# Nanobody substitutions at the surface of NirD

The target was NirD, the small subunit of nitrite reductase, from Silvimonas: MKQFQKICALHEIPSQGARVVNTDRQSQAIALFRTADDKVYALDDHCPHKGGALSHGLVFGGAVACPLHNFKVDLATGGAMAPEQGQVPCHTVEVRDGEVWLAVS

The starting binder was a 122-residue nanobody (VHH): QVQLVESGGGLVQAGASLRLSCAASGSLLYFVGDSMGWYRQAPGKQRELVAAIILANNKPNYADSVKGRFTISRDRAKNMVYLQMNSLKPEDTAVYYCNFREERDSGSEDSWGQGTQVTVSS

The predicted pose of the binder on its target:
């Protein structure tokens, strides 16, 4: 059974942008990405190519591009988009009545 | 939401020490500026800050009345926050509440534990 924590309002995440949340259970922060259609995705805040913060990337469609090398990650799967390879861990997130809930277990 | 459970309260003599513990549920999620800490409320008085720690940088803040006597700390792996209370005085008698404070654009939001009684007899 998944446990969720309400972490912020949807409007506190920039549209086509990100907000970073911390946890002590892992060293890697989690990036919350908001797409133009107000869906929210949660990925580790780490670009698999050169280790930069994925949250600083350009959000467009269902993807985020790393700002340094245009390395693209699919927000739904965490997978690198061709021709690149790599995977970013995803976390379960839900939008409920304008509030963002992130799974904690 | 976030559940907080205090322990470690009790009855002690003036000059004694106590350590309060606060357990936070699950994996605590927090933004920059969020804090955990301790407030206390004596009968007939308003709840007042005792000590708080900013979670992102572990920077502590203390009420003037407890500086030098109380120390806040945390165990990140266990989601625990502690208040070491030394040189206790009768005026420290209160219900002590664990707090998680979220800083939002519209102001602070607080989560509270149920409280633990500390009584210091002379």
């Amino acid at each position: 059974m998944k446990q969720f924590q309400k972490i912020c309002a949807l409007h506190e995440i920039p549209s086509q942008g990100a907000r970073v949340v911390n946890t002590d259970r892992q060293s890697q922060a989690i990036a919350l990405f908001r797409t133009a259609d107000d869906k929210v995705y949660a990925l580790d805040d780490h670009c698999p190519h050169k280790g930069g913060a994925l949250s600083h990337g350009l959000v467009f469609g269902g993807a985020v591009a790393c700002p340094l090398h245009n390395f693209k990650v699919d927000l739904a799967t965490g997978g690198a988009m061709a021709p690149e390879q790599g995977q970013v861990p995803c976390h379960t997130v839900e939008v409920r009545d304008g509030e963002v809930w992130l799974a904690v277990s | 939401q976030v559940q907080l459970v205090e322990s470690g309260g009790g009855l002690v003599q003036a000059g004694a020490s106590l350590r309060l513990s606060c357990a936070a549920s699950g994996s605590l999620l927090y933004f920059v500026g969020d804090s955990m800490g301790w407030y206390r409320q004596a009968p007939g008085k308003q709840r007042e800050l005792v000590a708080a720690i900013i979670l992102a940088n572990n920077k502590p803040n203390y009420a003037d009345s407890v500086k030098g006597r109380f120390t806040i700390s945390r165990d990140r792996a266990k989601n625990m926050v502690y208040l070491q209370m030394n040189s206790l005085k009768p005026e420290d008698t209160a219900v002590y509440y664990c707090n998680f404070r979220e800083e939002r654009d519209s102001g602070s939001e607080d989560s509270w534990g149920q409280g633990t009684q500390v009584t210091v007899s002379s």

The site lay mainly on target strands, spanning Phe4 to Cys8, Arg19 to Val21, Ile30, Leu102 and Ala103. Around these were helical Glu12 and the loop residues Gln3, Asn22 to Arg25 and Val104. Numbering is sequential along each chain and follows no antibody scheme.

All structures and outcomes described here were computed, and none was measured in an experiment. Every substitution was made in the nanobody, and each mutant was compared with the baseline, the best design up to that point.

## Glu102Gln

Glu102Gln, in CDR3, was expected to enhance affinity greatly. The starting nanobody could not be placed reliably on NirD, whereas the mutant settled into a defined position, with Gln102 hydrogen-bonded to the backbone of target Lys6. Glutamine can donate a hydrogen bond to a backbone carbonyl and charged glutamate cannot, which may explain the difference. This mutant became the baseline.

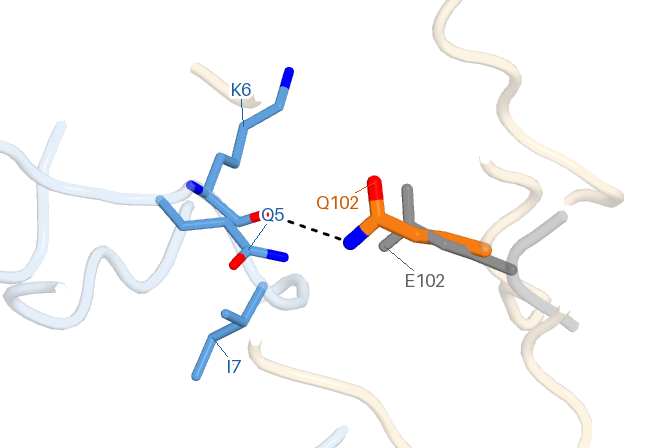
Glu102Gln near target Gln5, Lys6 and Ile7, with the old side chain gray, the new one orange and target residues blue. These views use one predicted model apiece and draw its polar contacts as dashes; some don't hold up in repeat predictions, and the text doesn't count them.

## Leu28Thr/Leu29Gln

The CDR1 pair Leu28Thr/Leu29Gln gave a large predicted loss. In the baseline, the backbones of Leu28 and Leu29 hydrogen-bonded to target Thr23 and Gln5, respectively, and Leu29 rested against target Gln5, Ile7, Leu102 and Val104. The mutant had no dependable placement. A polar amide probably suited this largely hydrophobic patch poorly, although the substitutions were not separated.

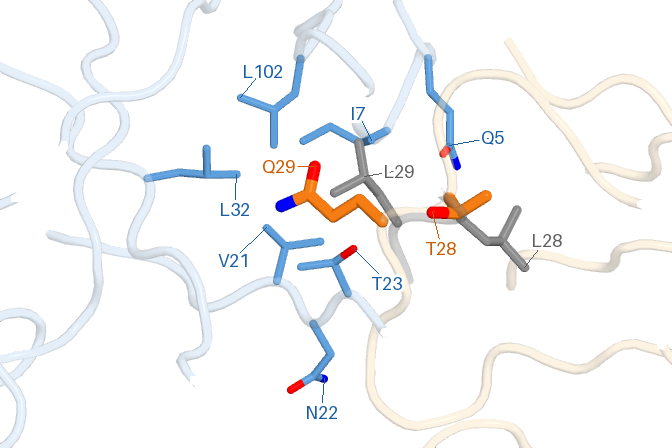
Leu28Thr/Leu29Gln laid onto the baseline pose, near target Gln5, Ile7, Thr23 and Leu102.

## Leu29Ile/Phe100Tyr

With Leu29Ile/Phe100Tyr, the nanobody was expected to be a weaker binder. Ile29 kept the backbone hydrogen bond but traded packing against target Gln5 for contact with target Val21. In CDR3, Tyr100 formed a hydrogen bond to target Gln5, which Phe100 had only grazed. Meanwhile, binder Tyr30 lost a backbone hydrogen bond to target Asn22. Isoleucine's branching near the backbone may have shifted CDR1, but either substitution could have been responsible.

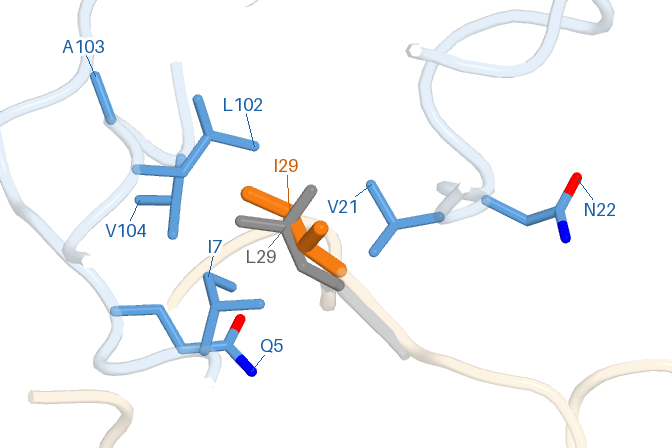
Leu29Ile beside target Gln5, Ile7, Val21, Leu102 and Val104.

## Tyr30Arg

The predicted effect of Tyr30Arg was strongly negative. Binder Tyr30 had paired its backbone with that of target Asn22, lain along target Asn22, Thr23 and Asp24, and hydrogen-bonded to that aspartate. With arginine, no convincing complex emerged. The nearby negative charge might have favored arginine, so the result suggested that the flat ring and its hydroxyl mattered more than opposite charges.

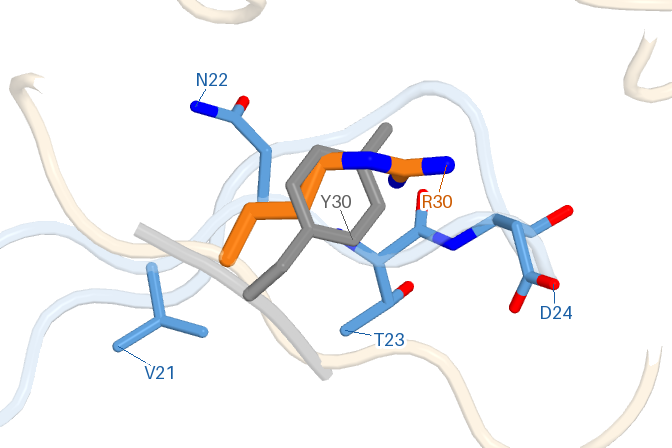
Tyr30Arg beside target Val21, Asn22, Thr23 and Asp24.

## Phe100Val

Phe100Val was expected to reduce affinity sharply. Phe100 had made only marginal contact with target Gln5, yet the valine mutant could not be positioned reliably. The contacts did not explain this, though the ring may have supported the nanobody's own loop structure.

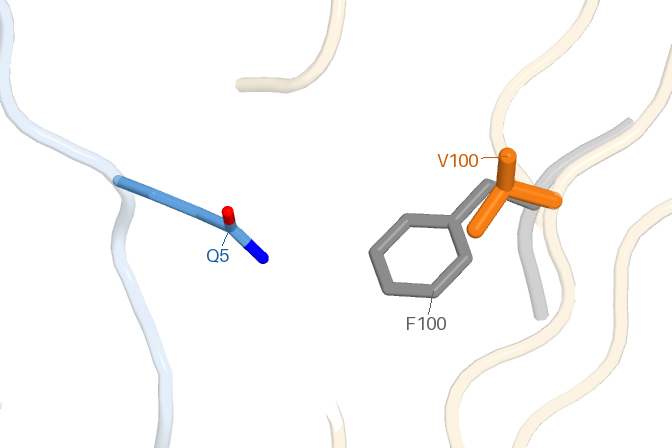
Phe100Val near target Gln5.

## Leu29Pro

A large predicted loss followed Leu29Pro. Leucine had supplied both a backbone hydrogen bond to target Gln5 and packing against the hydrophobic patch, and the proline mutant's placement was uncertain. Proline lacks a backbone NH, restricts loop geometry and has little reach, any of which could have disrupted this arrangement.

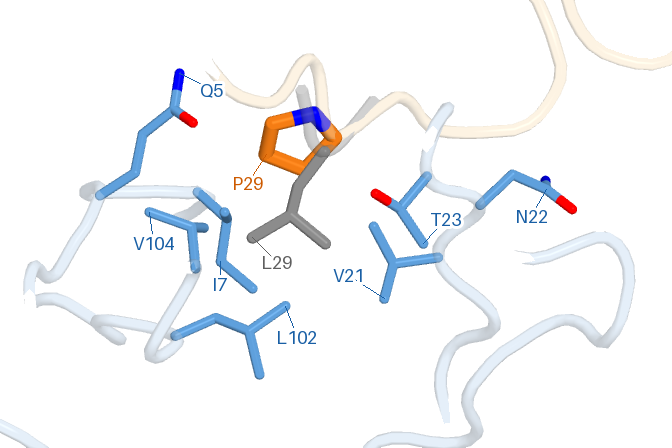
Leu29Pro among target Gln5, Ile7, Val21, Leu102 and Val104.

## Tyr30Arg/Arg104His

Tyr30Arg/Arg104His was expected to be a much weaker binder. Besides removing the tyrosine, it replaced a CDR3 arginine that touched target Cys8 and formed salt bridges with target Glu12 and Glu99, despite lying near the like-charged target Lys6. No well-defined complex resulted. Tyr30Arg alone had done the same, so the effect of histidine could not be judged.

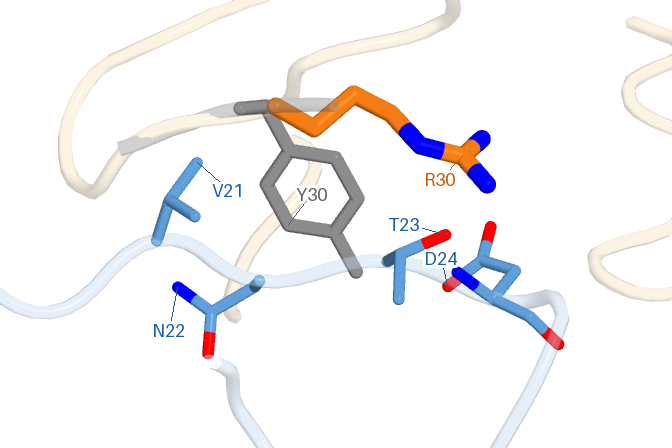
Tyr30Arg in the double mutant, laid onto the baseline pose near target Asn22, Thr23 and Asp24.

## Arg104Ile

For Arg104Ile, the predicted effect was also strongly negative. Isoleucine could not form the salt bridges to target Glu12 and Glu99, and the mutant found no reliable position. The long, charged side chain was apparently worth more than any relief from repulsion by target Lys6.

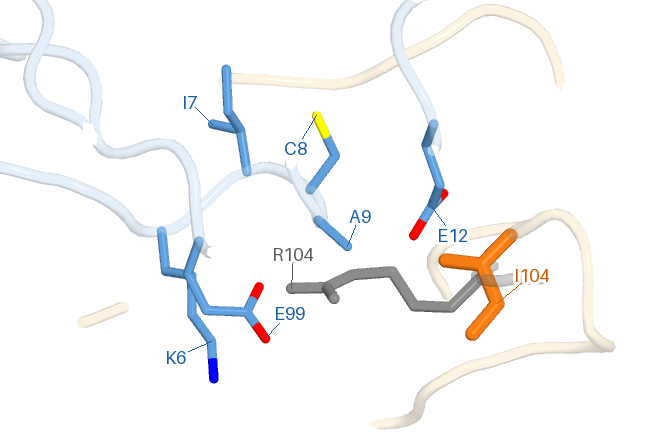
Arg104Ile near target Lys6, Cys8, Glu12 and Glu99.

## Glu103Asp

Glu103Asp, in CDR3, was expected to reduce affinity. Binder Glu103 had only brushed target Glu12, and the shorter aspartate made no persistent contact. Elsewhere, binder Gln1 lost its backbone pairing with target Phe4, and binder Arg104 no longer lay close to target Lys6. The local contacts explained little, so the effect may have been indirect.

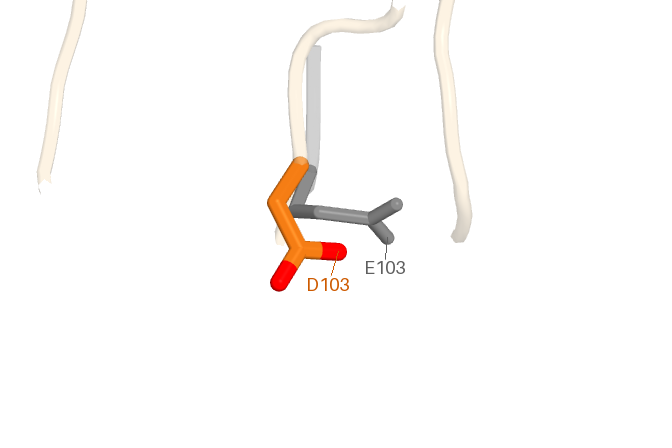
Glu103Asp, with no target residue close enough to be drawn.

## Phe31Met

Phe31Met, in CDR1, produced a predicted gain. Phe31 had touched target Ile7, Cys8, Arg19, Val20, Val21 and Leu32, whereas methionine retained only Ile7, Cys8 and Arg19 among these. Binder Leu29 now reached target Val21, although binder Tyr30 lost a backbone hydrogen bond to target Asn22. The slimmer, flexible side chain may have let the loop seat better despite touching less of the target. Met31 was carried into the new baseline.

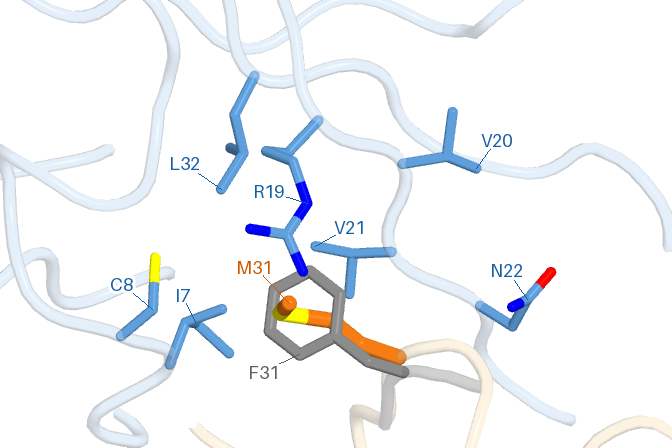
Phe31Met near target Ile7, Cys8, Arg19 and Val21.

## Leu29Thr

The Leu29Thr mutant was expected to be a weaker binder. Threonine kept the backbone hydrogen bond and added a hydrogen bond to target Thr23, but it no longer packed against target Gln5 or Val104. Binder Ser27, Leu28 and Arg76 gained contacts around target Thr23 and Asp24, while binder Met31 left target Ile7. The new interactions apparently did not make up for poorer filling of the hydrophobic patch.

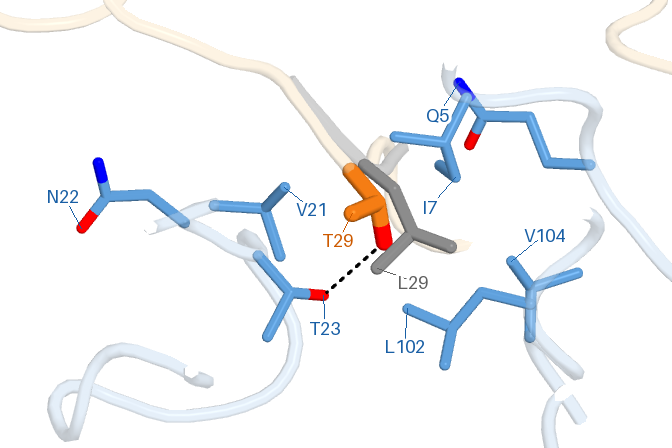
Leu29Thr beside target Ile7, Val21, Thr23 and Leu102.

## Ser27Asn/Leu29Phe

Ser27Asn/Leu29Phe was expected to enhance affinity. Phenylalanine kept all of leucine's contacts and extended to target Ile30 and Ala103. Ser27 had simply rested against target Arg25, whereas Asn27 hydrogen-bonded to that residue and to the backbone of target Val104. Binder Tyr30 also gained packing against target Asp24. Fuller hydrophobic coverage and the added hydrogen bonds could both have contributed, and both substitutions entered the baseline.

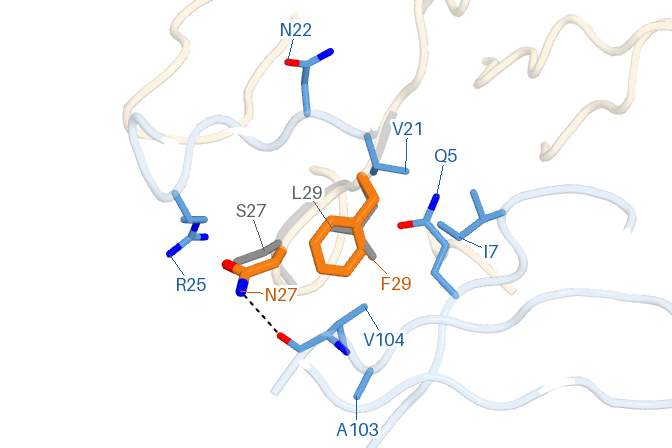
Ser27Asn/Leu29Phe near target Ile7, Val21, Arg25, Ala103 and Val104.

## Asp105Ala

Asp105Ala, in CDR3, left predicted affinity essentially unchanged. Alanine preserved the backbone hydrogen bond to target Glu12 while removing both the packing against that residue and the proximity of like charges. These changes may have cancelled, or the side chain may have mattered little. Asp105 was retained.

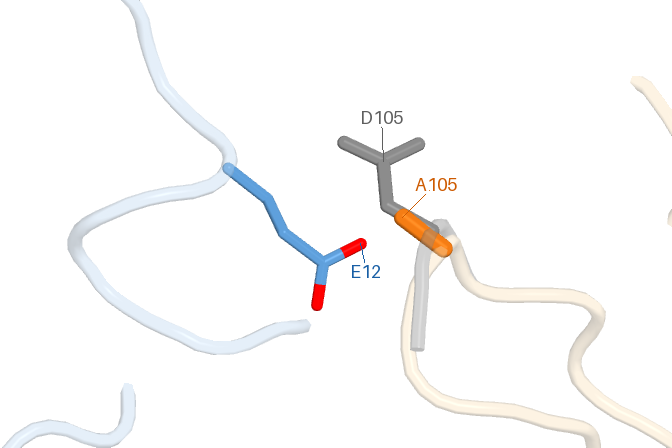
Asp105Ala beside target Glu12.

## Phe29Trp/Tyr30Ile

Phe29Trp/Tyr30Ile brought a large predicted loss. Tryptophan gained a hydrogen bond to the backbone of target Ala103 but lost contact with target Val21 and Val104. Binder Ile30 kept only the backbone pairing with target Asn22, giving up the tyrosine's packing and its hydrogen bond to target Asp24. Binder Asn27 also lost its contacts with target Val104 and its packing against target Arg25. Tryptophan may have been too bulky, but removing the tyrosine was an equally plausible cause.

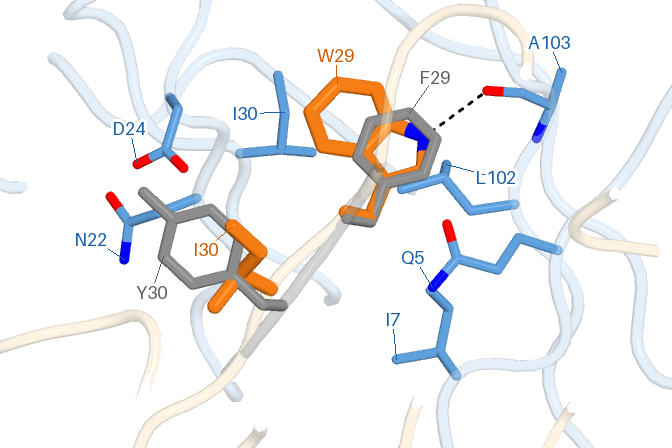
Phe29Trp/Tyr30Ile near target Ile7, Asn22, Asp24 and Ala103.

## Phe29His

The predicted effect of Phe29His was negative. Histidine held the backbone hydrogen bond but no longer packed against target Gln5, Ile7, Ile30 or Ala103. Binder Asn27 exchanged its hydrogen bonds to target Arg25 and Val104 for one to target Thr23, and binder Met31 gained contact with target Cys8. A smaller, more polar ring seemed insufficient to fill the patch.

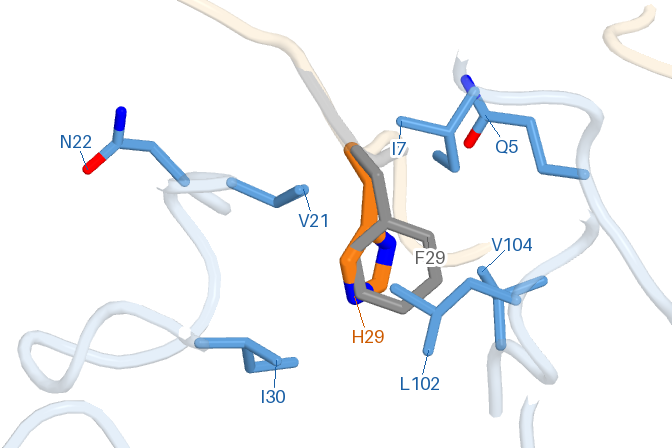
Phe29His among target Gln5, Ile7, Val21, Ile30 and Leu102.

## Phe29Tyr/Asp105Asn

No appreciable change in affinity was predicted for Phe29Tyr/Asp105Asn. Tyrosine reproduced the phenylalanine contacts and added a hydrogen bond to the backbone of target Ala103, while binder Met31 reached target Val21. Asn105, like alanine before it, kept only the backbone hydrogen bond to target Glu12. Position 29 thus appeared to tolerate a hydroxyl without clear benefit, and the baseline stood.

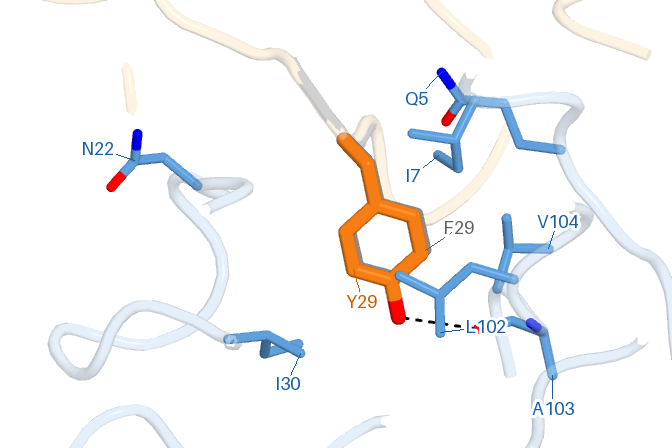
Phe29Tyr near target Ile7, Ile30, Leu102 and Ala103.

## Gln102Glu/Asp105Lys

Gln102Glu/Asp105Lys was expected to reduce affinity. The restored glutamate lost the hydrogen bond to the backbone of target Lys6 and only skimmed that strand. Lys105 kept the backbone hydrogen bond to target Glu12 but formed no salt bridge. Binder Glu109 lost its salt bridge to target Lys6, and binder Asn27 switched a hydrogen bond from target Arg25 to Thr23. The earlier results pointed to position 102 as the likelier cause, although lysine was not examined alone.

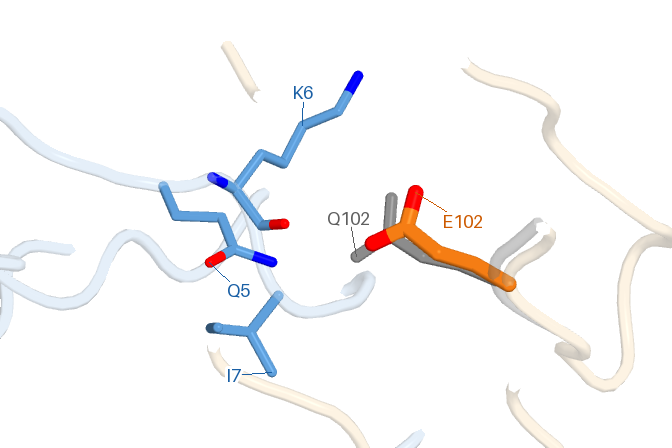
Gln102Glu beside target Gln5, Lys6 and Ile7.

## Gly26Tyr/Asn27Thr

With Gly26Tyr/Asn27Thr in CDR1, the nanobody was expected to be a stronger binder. Gly26 had scarcely reached target Arg25, whereas tyrosine lay against target Gln5 and Val104. Thr27 gave up the asparagine's hydrogen bonds and rested against target Asp24 and Arg25, and binder Val2 lost contact with target Gln5. The added aromatic surface may have outweighed these losses, though neither substitution was isolated. The pair was carried forward.

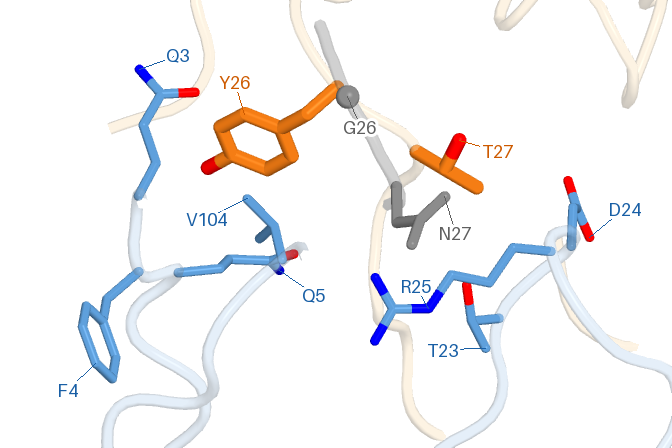
Gly26Tyr/Asn27Thr near target Gln5, Asp24, Arg25 and Val104.

## Tyr26Trp

The predicted effect of Tyr26Trp was neutral. Tryptophan retained the tyrosine's contacts, extended to target Gln3 and hydrogen-bonded to target Gln5. This edge of the site seemed to accept a larger ring without rewarding it, so Tyr26 stayed.

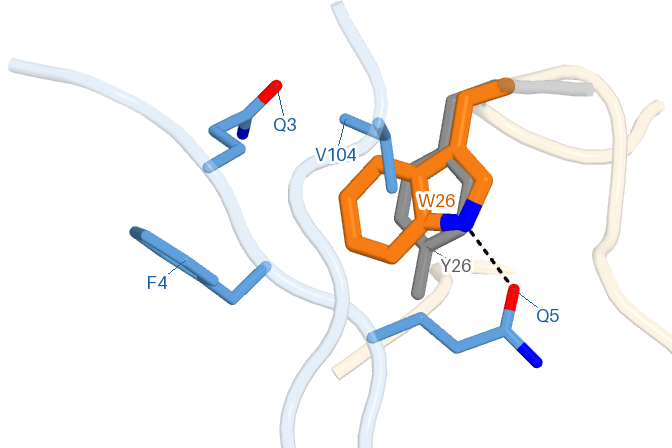
Tyr26Trp beside target Gln3, Phe4, Gln5 and Val104.

## Final design

The best design overall was the Gly26Tyr/Asn27Thr mutant: QVQLVESGGGLVQAGASLRLSCAASYTLFYMVGDSMGWYRQAPGKQRELVAAIILANNKPNYADSVKGRFTISRDRAKNMVYLQMNSLKPEDTAVYYCNFRQERDSGSEDSWGQGTQVTVSS

Relative to the start, it carried Gly26Tyr/Ser27Thr/Leu29Phe/Phe31Met/Glu102Gln. It was expected to be a much stronger binder, and its interface was modelled with confidence.

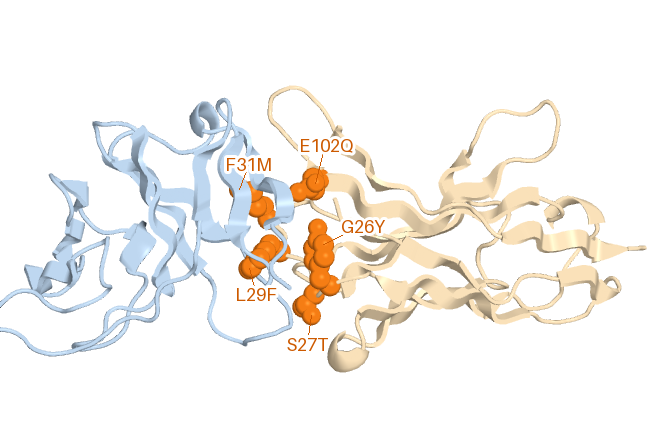
The final complex, with NirD pale blue, the nanobody pale orange and the side chains that differ from the start as orange spheres.

## What the predictions favored against NirD

The predictions favored an interface centered on CDR1. Binder position 29 called for a sizeable hydrophobic side chain, phenylalanine or a comparable tyrosine, against target Ile7, Val21, Ile30, Leu102, Ala103 and Val104. Binder Tyr30 suited the target loop from Asn22 to Asp24, and backbone hydrogen bonds from binder residues 28 to 30 held this segment in place. On either side, methionine was preferred to phenylalanine at 31, and an aromatic ring at 26, introduced with Thr27, covered target Gln5 and Val104.

CDR3 supplied mostly polar contacts. The predictions favored a neutral amide at binder position 102, facing the backbone of target Lys6. They also favored keeping binder Arg104, which in the final model touched target Cys8 and hydrogen-bonded to the backbone of target Ile7 rather than forming its earlier salt bridges. Binder position 105 appeared tolerant, with its backbone bond to target Glu12 preserved throughout its substitutions. Salt bridges from binder Glu109 to target Lys6, and from framework Arg74 and Arg76 to target Asp24, completed the interface, although these binder residues were never varied.

In the binder, the predictions argued against proline or small, polar side chains at 29, removal of Tyr30, glutamate at 102 and isoleucine at 104. They also disfavored shortening Phe100 or Glu103, even though both made little contact with the target.